# Designing a minibinder against an APOBEC-3C-like enzyme

The target is an APOBEC-3C-like protein from a hystricomorph rodent, possibly a single domain, from a family that converts cytosine in DNA to uracil. Its site combines a greasy, aromatic surface with neighboring loops that carry polar and charged groups.

Target sequence: TFLCFEVVRQGDNRLRKGFFLNQVGPQRLHAELRFLSWFHDTWLSPYEFYQVTWYVSWSPCIECAEELTTFLANHPNVTLTIYVSRLYYHQLPAYRAGLRALAKEGACVKVMFFHDFLDCWRRFVHNGSDYFEPWDHLYQNSWDYHQILEGILK

Starting binder, 64 residues: MSKRAQEIMKLAFLVHFSDDDNYEELRDAAIETLKEMLKEIDEDDEDAKLAREVIANLEDKDPH

A model of the two together, with the target as the first chain:
């Protein structure tokens, strides 16, 4: 999973952007958990309020959803919005339940449409002359996933 | 961010976020491009470290 993030500290509107890839090899670590460790160690304070935005290539696995749900429950000063390109194993009950638990804990989970991909590109990839070119069926894929996610979260 | 880092991030973004039927071709082309870039970057350069991380991630059989 490729994870692009933006953290805004609400008190002073201080902003931090970055990204995480899955850590590969014998000590595999998913990008979501790399973010949580980094955020906890470098930014998190109980006296501040944070708006966190994620753009992720895949929705979280079961373990990451559980860790993230626990994190949000323990840190009510953090607001999380997750934009997903694709829904990982969305036919499986445990993965569907993980997304419902995240939403119940207050996370805003949305499927990326063209403007979300363009926003992510502009914020994290390049500010220069390169143009973002959409792939074939982008809208249809986003719409299909959106309907699936609505069904999961209804 | 350096111009090289921008290109590395562009390739990572396109492979990871694209939901294209040509994923394997896109992934393989990105890996080849990154390996060619590495030939011209000092081993200790931060851009080389980024490119190697992206290559390792793209070559992983379980990208999720």
């Amino acid at each position: 999973t490729f994870l692009c993030f933006e953290v805004v500290r609400q008190g002073d509107n201080r902003l931090r952007k970055g990204f995480f890839l899955n850590q590969v090899g014998p000590q595999r670590l998913h990008a979501e958990l790399r973010f949580l460790s980094w955020f906890h160690d470098t930014w998190l304070s109980p006296y501040e309020f944070y708006q966190v935005t994620w753009y992720v290539s895949w929705s979280p696995c079961i373990e990451c959803a559980e860790e993230l749900t626990t994190f949000l429950a323990n840190h009510p000063n953090v607001t999380l919005t997750i934009y997903v390109s694709r829904l990982y194993y969305h036919q499986l009950p445990a993965y569907r339940a993980g997304l419902r638990a995240l939403a119940k804990e207050g996370a805003c989970v949305k499927v990326m449409f063209f403007h979300d991909f363009l926003d992510c590109w502009r914020r994290f990839v390049h500010n220069g002359s390169d143009y973002f070119e959409p792939w074939d069926h982008l809208y249809q894929n986003s719409w299909d996933y959106h309907q699936i996610l609505e069904g999961i979260l209804k | 961010m350096s111009k090289r880092a921008q290109e590395i991030m562009k390739l990572a973004f396109l492979v990871h976020f694209s939901d294209d039927d040509n994923y394997e071709e896109l992934r393989d082309a990105a890996i080849e491009t990154l390996k060619e870039m590495l030939k011209e970057i000092d081993e200790d350069d931060e851009d080389a470290k980024l490119a190697r991380e992206v290559i390792a991630n793209l070559e992983d059989k379980d990208p999720h």

Each effect reported here rests on a prediction of the interface, so structures and outcomes alike are computed rather than measured. Every step modified the best design so far and was compared with it. Replaced residues are always the binder's, and the residues they touch are the target's.

Step 1. In E7P/A12Q/N57L, Glu7 had sat near the like-charged Asp130, Ala12 against Phe2, and Asn57 against Leu21 while hydrogen bonding to the backbone of Asn22. By the model, the variant was less likely to bind. Gln12 reached Leu21, but Leu57 could not keep the hydrogen bond, and proline may have strained the first helix.

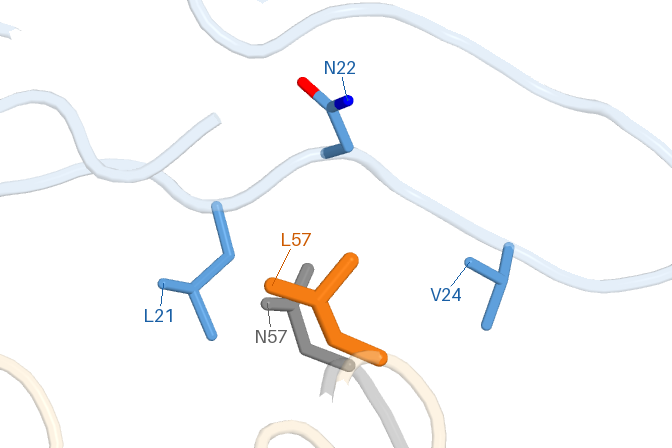
N57L near the target's Leu21, Asn22 and Val24, with the old side chain gray, the new one orange and target residues blue. These views use one predicted model apiece and draw its polar contacts as dashes; some don't hold up in repeat predictions, and the text doesn't count them.

Step 2. A12G/E53S/N57D/P63S changed Ala12 and Asn57 again, along with Glu53, which touched Leu21 and formed a salt bridge with Arg34, and Pro63, whose backbone bonded to Thr1. Predicted binding became far less likely. Gly12, Ser53 and Ser63 only grazed the target, and Asp57 lost the bond to Asn22. The losses probably added up.

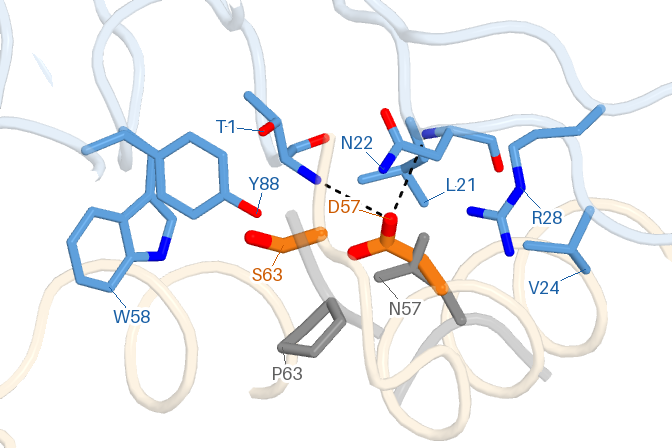
P63S and N57D with the target's Thr1, Leu21, Asn22 and Tyr88.

Step 3. Of the residues changed by A5E/H16D/A30V/A51I, only His16 had steady contacts, lying against Phe2 and Leu21 with its backbone bonded to Arg86. The model judged this design less likely to bind. Asp16 gained hydrogen bonds to Ser57 and the Phe2 backbone, but these may not have repaid the cost of putting a charge on a greasy surface.

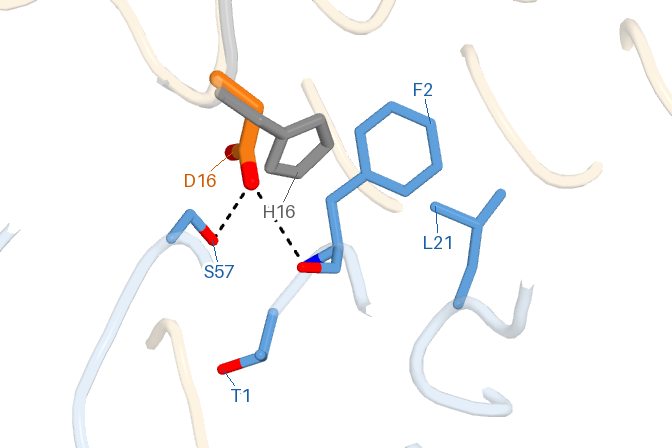
H16D with the target's Thr1, Phe2, Leu21 and Ser57.

Step 4. K10R/H16S/H64N altered His16, Lys10, which lay on Trp121 and paired with Asp130, and the terminal His64, which touched Trp58 and Tyr88. The modelled chance of binding stayed about level, so the starting design remained. Arg10 traded Asp130 for Val125, Ser16 let go of Leu21, and Asn64 found Thr1, His30 and Cys61. Gains and losses may have cancelled.

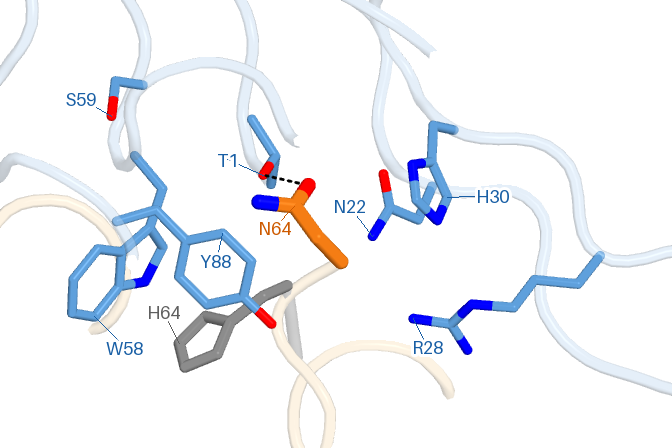
H64N with the target's Thr1, His30, Trp58 and Tyr88.

Step 5. L14Y/P63R replaced Leu14, which rested on Trp121, and Pro63, beside Thr1. The result was more likely to bind, by the model, and became the best design so far. Tyr14 spread across Trp121, Phe132 and Trp135 and hydrogen bonded to the Glu133 backbone, a good match for an aromatic patch with a polar edge. Arg63 lay on Trp58, though near the like-charged Arg86. Tyrosine seems the likelier contributor, but neither was tested alone.

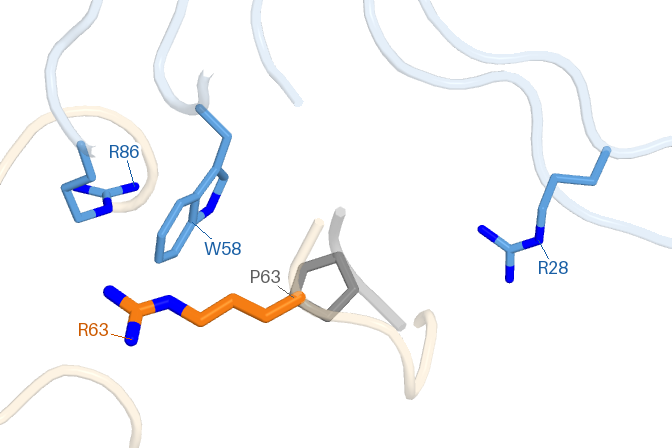
P63R with the target's Arg28, Trp58 and Arg86.

Step 6. H16M/D20E/D21E/H64K changed His16 on Phe2 and Leu21, two aspartates then without steady contacts, and His64 on Trp58 and Tyr88. The model found binding more likely, and all four were carried forward. Met16 added Thr1, Glu20 reached Trp135, and Glu21 stayed free. Lys64 extended along His30, Trp58, Pro60, Cys61 and Tyr88 and formed a salt bridge with Glu32. A long chain with a positive tip plausibly suits that pocket.

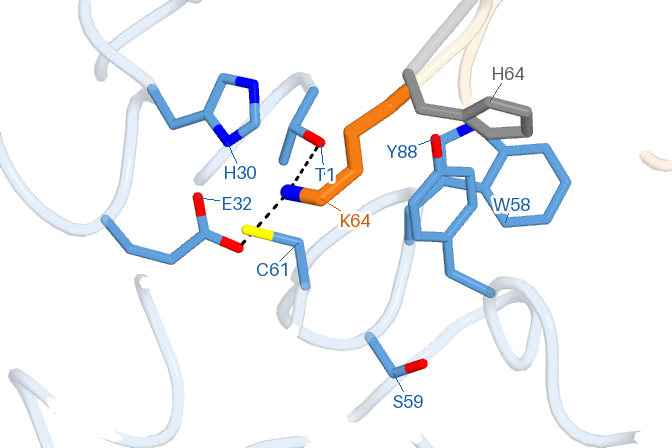
H64K with the target's His30, Glu32, Trp58 and Tyr88.

Step 7. Before D19Q/A56T, Asp19 touched Arg86 and Asn141, while Ala56 just brushed Val24. The variant was about as likely to bind in the prediction and was not kept. Gln19 hydrogen bonded to Ser85, Trp135 and Ser142, and Thr56 settled on Val24. The added contacts do not explain the flat result.

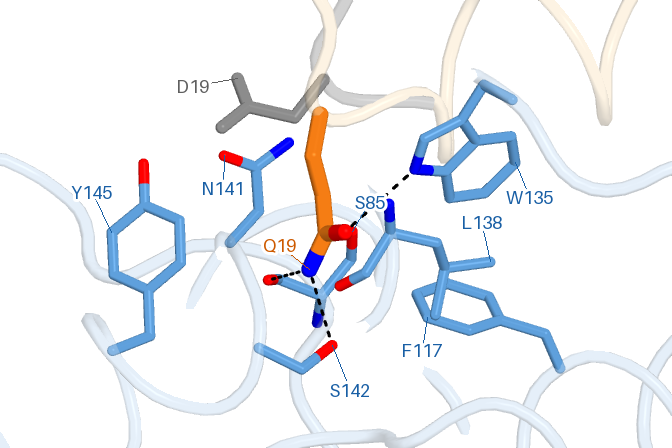
D19Q with the target's Ser85, Trp135, Asn141 and Ser142.

Step 8. D19N/N22H/R63P revisited Asp19, changed the binder's non-contacting Asn22, and returned Arg63, on Trp58, to proline. The predicted likelihood of binding hardly moved, and the best design so far stood. Asn19 bonded to Leu138, Asn141 and Ser142. Pro63 kept both the packing and the backbone bond with Trp58, suggesting that arginine was not essential.

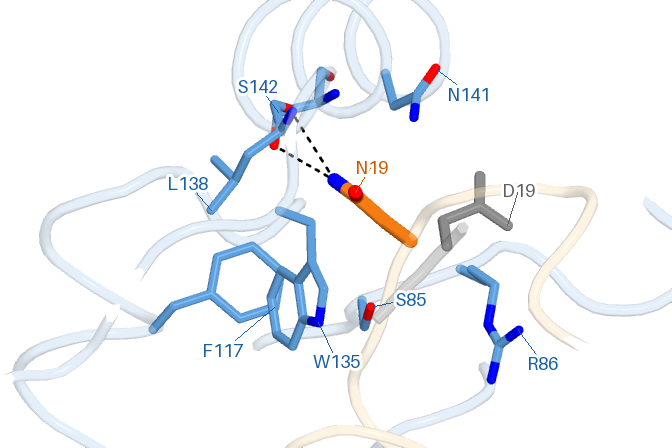
D19N with the target's Phe117, Leu138, Asn141 and Ser142.

Step 9. S18G/D19N/R52E changed Ser18, which touched Trp135 and bonded through its backbone to Arg86, together with Asp19 and the non-contacting Arg52. This design was modelled as more likely to bind, and all three replacements were kept. Gly18 held the backbone bond, Asn19 moved to Trp135 and the Asp136 backbone, and the binder's Glu20 gained a salt bridge with Arg86. Glycine's flexibility may have let the loop resettle, since Asn19 had brought no evident gain in step 8.

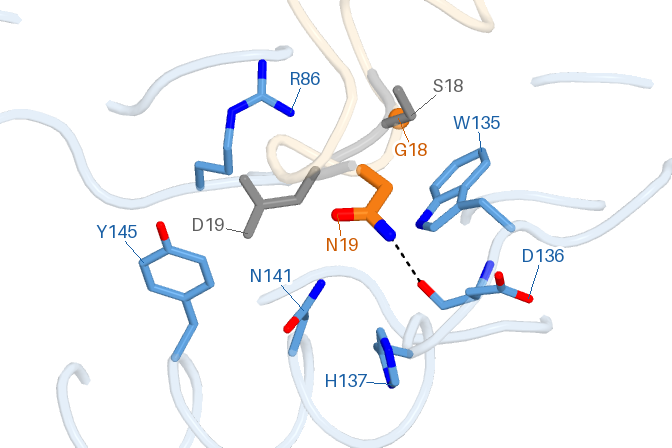
D19N and S18G with the target's Arg86, Trp135, Asp136 and Asn141.

Step 10. M9F/M16V replaced Met9, on Phe2, Phe19 and Val125, and Met16, on Thr1, Phe2 and Leu21. By the model, binding was far less likely. Phe9 kept its partners and added Phe124, whereas Val16 lost Thr1 and Leu21. Branched valine fits helices poorly, and the rigid ring may have crowded its neighbors.

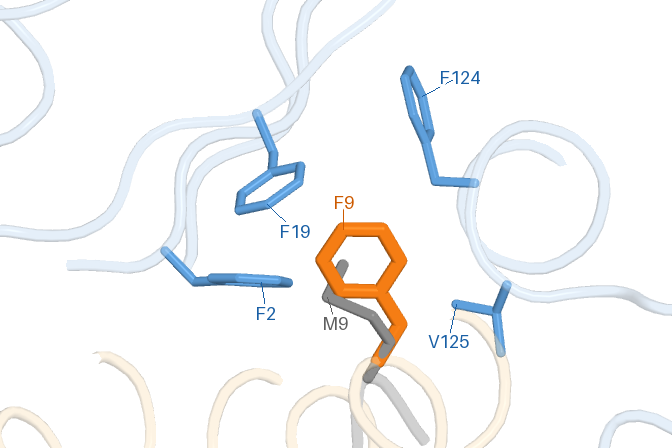
M9F with the target's Phe2, Phe19, Phe124 and Val125.

Step 11. F13Y/N57Y/K64Q involved Phe13, nestled among Phe117, Cys120, Trp121, Val125, Phe132 and Trp135, plus Asn57 at Asn22 and Lys64 at Glu32. The variant came out less likely to bind in the model. Tyr13 bonded to the Phe117 backbone but lost Trp135, Tyr57 switched its hydrogen bond to Thr1, and Gln64 gave up the salt bridge. The new hydrogen bonds apparently did not compensate.

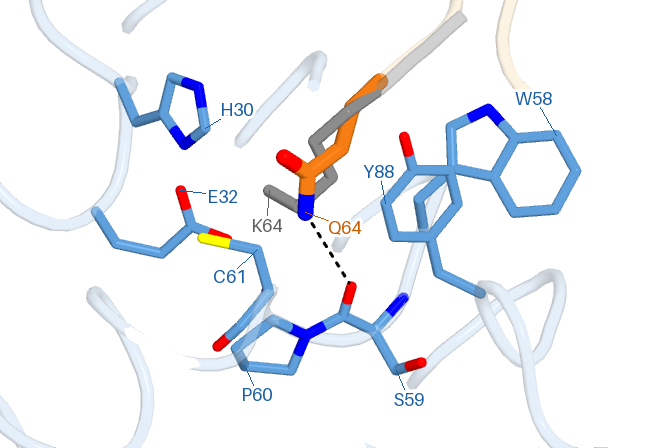
K64Q with the target's His30, Glu32, Ser59 and Tyr88.

Step 12. M9Y/F17L/D62R/K64E changed Met9 and Lys64, as well as Phe17, seated among Phe2, Tyr55, Val56, Ser57, Met112 and Phe117, and Asp62, which paired with Arg28 and bonded to Tyr88. The prediction made binding less likely. Tyr9 lost Val125 and Leu17 lost Tyr55. Both charge reversals broke salt bridges, and Arg62 now faced Arg28, so repulsion probably contributed.

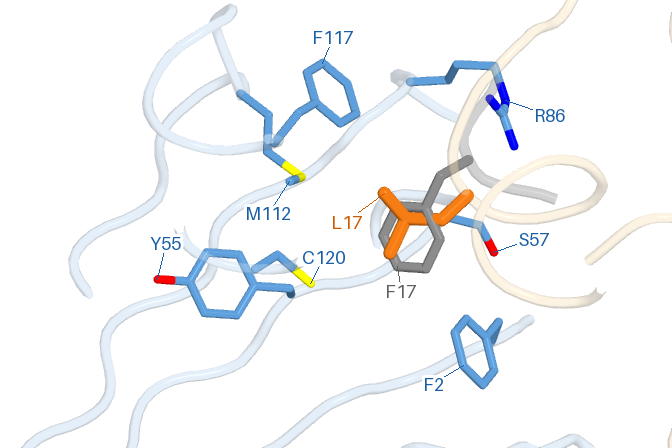
F17L with the target's Phe2, Tyr55, Met112 and Phe117.

Step 13. M9L/F13L/M16P/A56M altered the hydrophobic trio of Met9, Phe13 and Met16, plus Ala56 at the edge of Val24. The model rated the design far less likely to bind. Leu13 retained only Cys120 and Val125, Leu9 and Pro16 also shed contacts, and Met56 gained nothing. Thinner packing and a proline in the helix are both plausible causes.

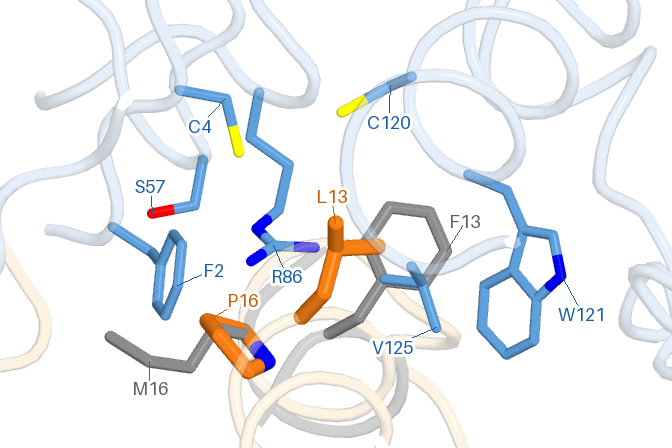
F13L and M16P with the target's Phe2, Cys120, Trp121 and Val125.

Step 14. Q6R/Y14S/M16L/G18S replaced Gln6, which skimmed Val125 through Asn127, Tyr14 on the aromatic patch, Met16 on Phe2, and Gly18 at Arg86. The computed chance of binding fell. Arg6 reached Asn127 and Ser18 touched Trp135, but Ser14 kept only a backbone bond to Trp135, and Leu16 lost Thr1 and Leu21. Uncovering the aromatic patch was probably costly.

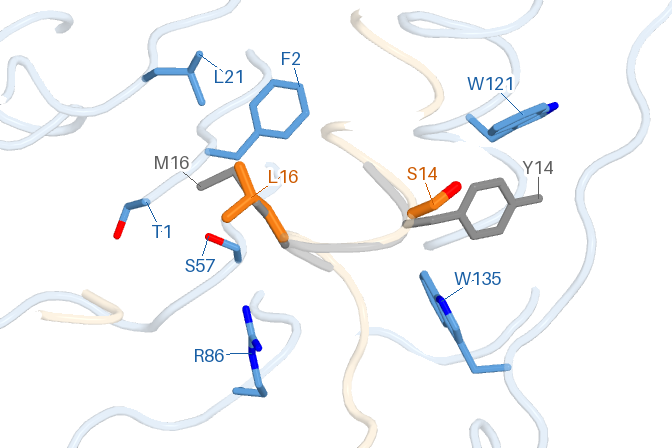
M16L and Y14S with the target's Phe2, Leu21, Trp121 and Trp135.

Step 15. F17E/N19D/E21Y changed Phe17 in its pocket, Asn19 at Trp135 and Asp136, and Glu21, which grazed His137. This variant was predicted to be less likely to bind. Asp19 and Tyr21 both engaged His137, while Glu17 bonded to Ser85 but left the hydrophobic residues behind. A carboxylate is presumably a poor substitute for a ring there.

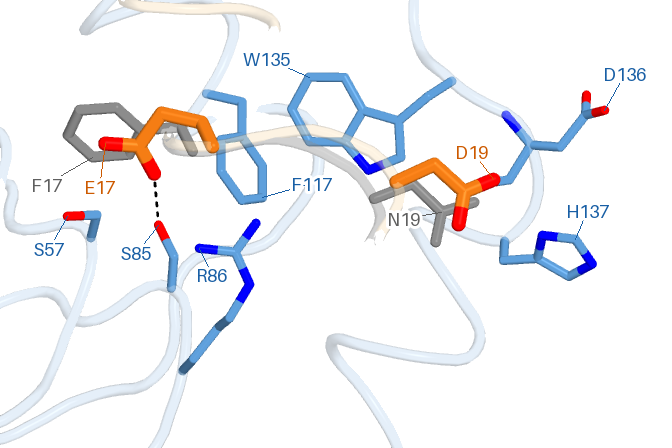
F17E and N19D with the target's Ser85, Phe117, Trp135 and His137.

Step 16. N19D/E43D/R63P/K64H restored the starting residues in place of Asn19 at Asp136, Arg63 on Trp58 and Lys64 at Glu32, and shortened the non-contacting Glu43. Binding became less likely, by the model. Asp19 lost the Asp136 bond, and His64 met Glu32 with a hydrogen bond instead of a salt bridge. Since Pro63 had been tolerated in step 8, those two changes are likelier explanations.

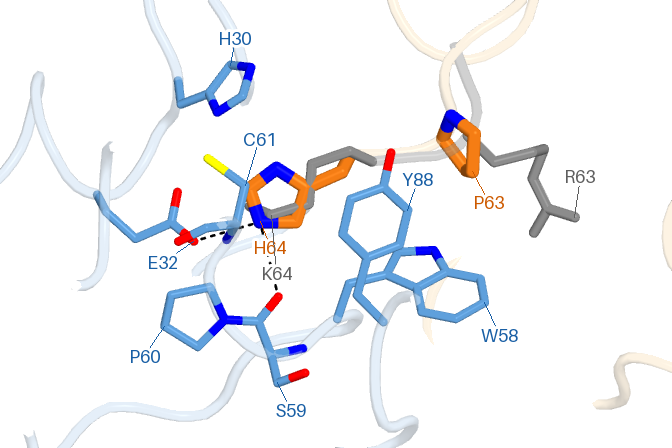
K64H and R63P with the target's His30, Glu32, Trp58 and Cys61.

Step 17. Q6T/G18F/D62W replaced the peripheral Gln6, Gly18 with its bond to Arg86, and Asp62, the partner of Arg28 and Tyr88. The model gave this design a lower chance of binding. Phe18 lay on Trp135, but the backbones of binder residues 17 and 18 both released Arg86. Trp62 touched Arg28 without a salt bridge. Bulk seemed a poor trade for these polar links.

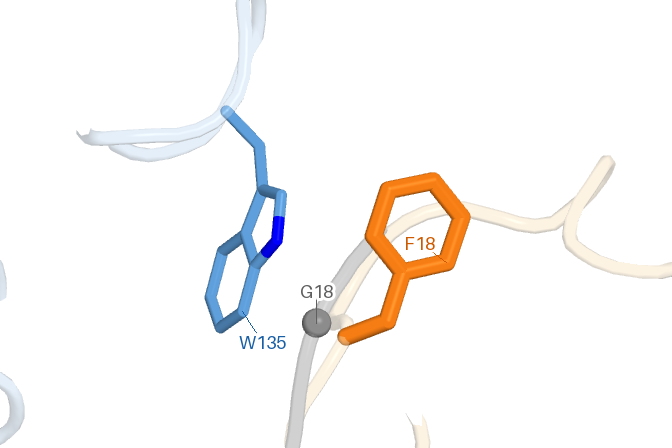
G18F with the target's Trp135.

Step 18. K10L/E53Y/D62S/R63L changed Lys10 on Trp121, Glu53 at Arg34, Asp62 at Arg28 and Arg63 on Trp58. The variant was far less likely to bind, according to the model. Leu10 shifted to Val125, and Leu63 moved to Asn22, Val24 and Arg28. Tyr53 and Ser62 reduced their salt bridges to hydrogen bonds, probably weakening the hold on both arginines.

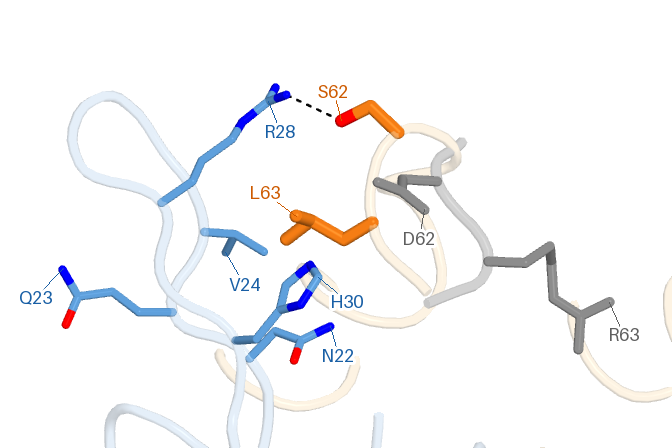
R63L and D62S, with the old binder laid onto the new pose, near the target's Asn22, Val24 and Arg28.

Step 19. M16I/A56F/K64R replaced Met16 on Thr1, Phe2 and Leu21, Ala56 near Val24, and Lys64 in its pocket. The modelled likelihood of binding dropped. Arg64 kept the Glu32 salt bridge but lost His30 and Cys61, and Phe56 took over Val24 from the binder's Asp60. Ile16 lost Thr1 and Leu21, as valine, proline and leucine had, hinting that methionine's reach is useful.

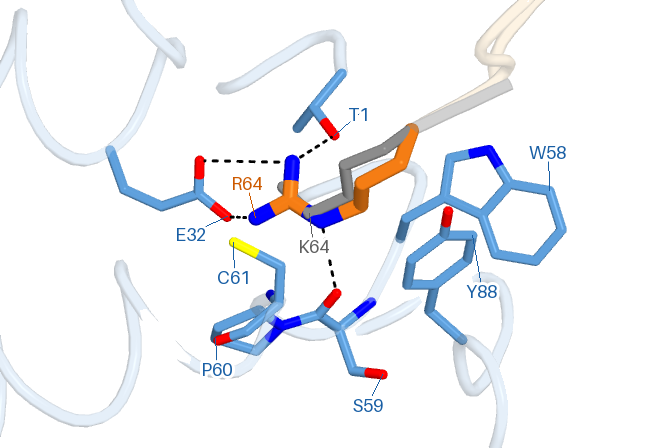
K64R with the target's Thr1, Glu32, Trp58 and Tyr88.

The best design overall came from step 9 and carried L14Y/H16M/S18G/D19N/D20E/D21E/R52E/P63R/H64K. Its interface was predicted with confidence, and by the model it was far more likely to bind than the start.

Final binder: MSKRAQEIMKLAFYVMFGNEENYEELRDAAIETLKEMLKEIDEDDEDAKLAEEVIANLEDKDRK

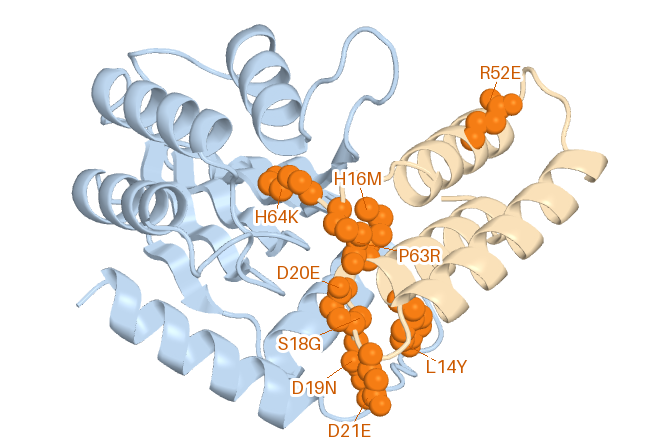
The final complex, with the target pale blue, the binder pale orange and side chains that differ from the start as orange spheres.

Because replacements always came in groups, the preferences of this target are inferences. The predictions favor a hydrophobic face on the binder's first helix, with Phe13 and Phe17 filling the pockets around the target's Phe117, Tyr14 covering its Trp121, Phe132 and Trp135, and flexible methionines at 9 and 16 lying on its Phe2. In the loop that follows, they favor a small residue at 18 that preserves the backbone bond to the target's Arg86, with Glu20 pairing with the same arginine.

Further along the binder, they favor acids at 53, 60 and 62 for the target's Arg34 and Arg28, Asn57 for the backbone of its Asn22, and a terminal lysine reaching its Glu32. Binder positions 19 and 63 appeared more tolerant. The predictions argue against proline in the first helix, smaller or charged substitutes for the aromatic anchors, and giving up salt bridges for extra bulk or hydrogen bonds.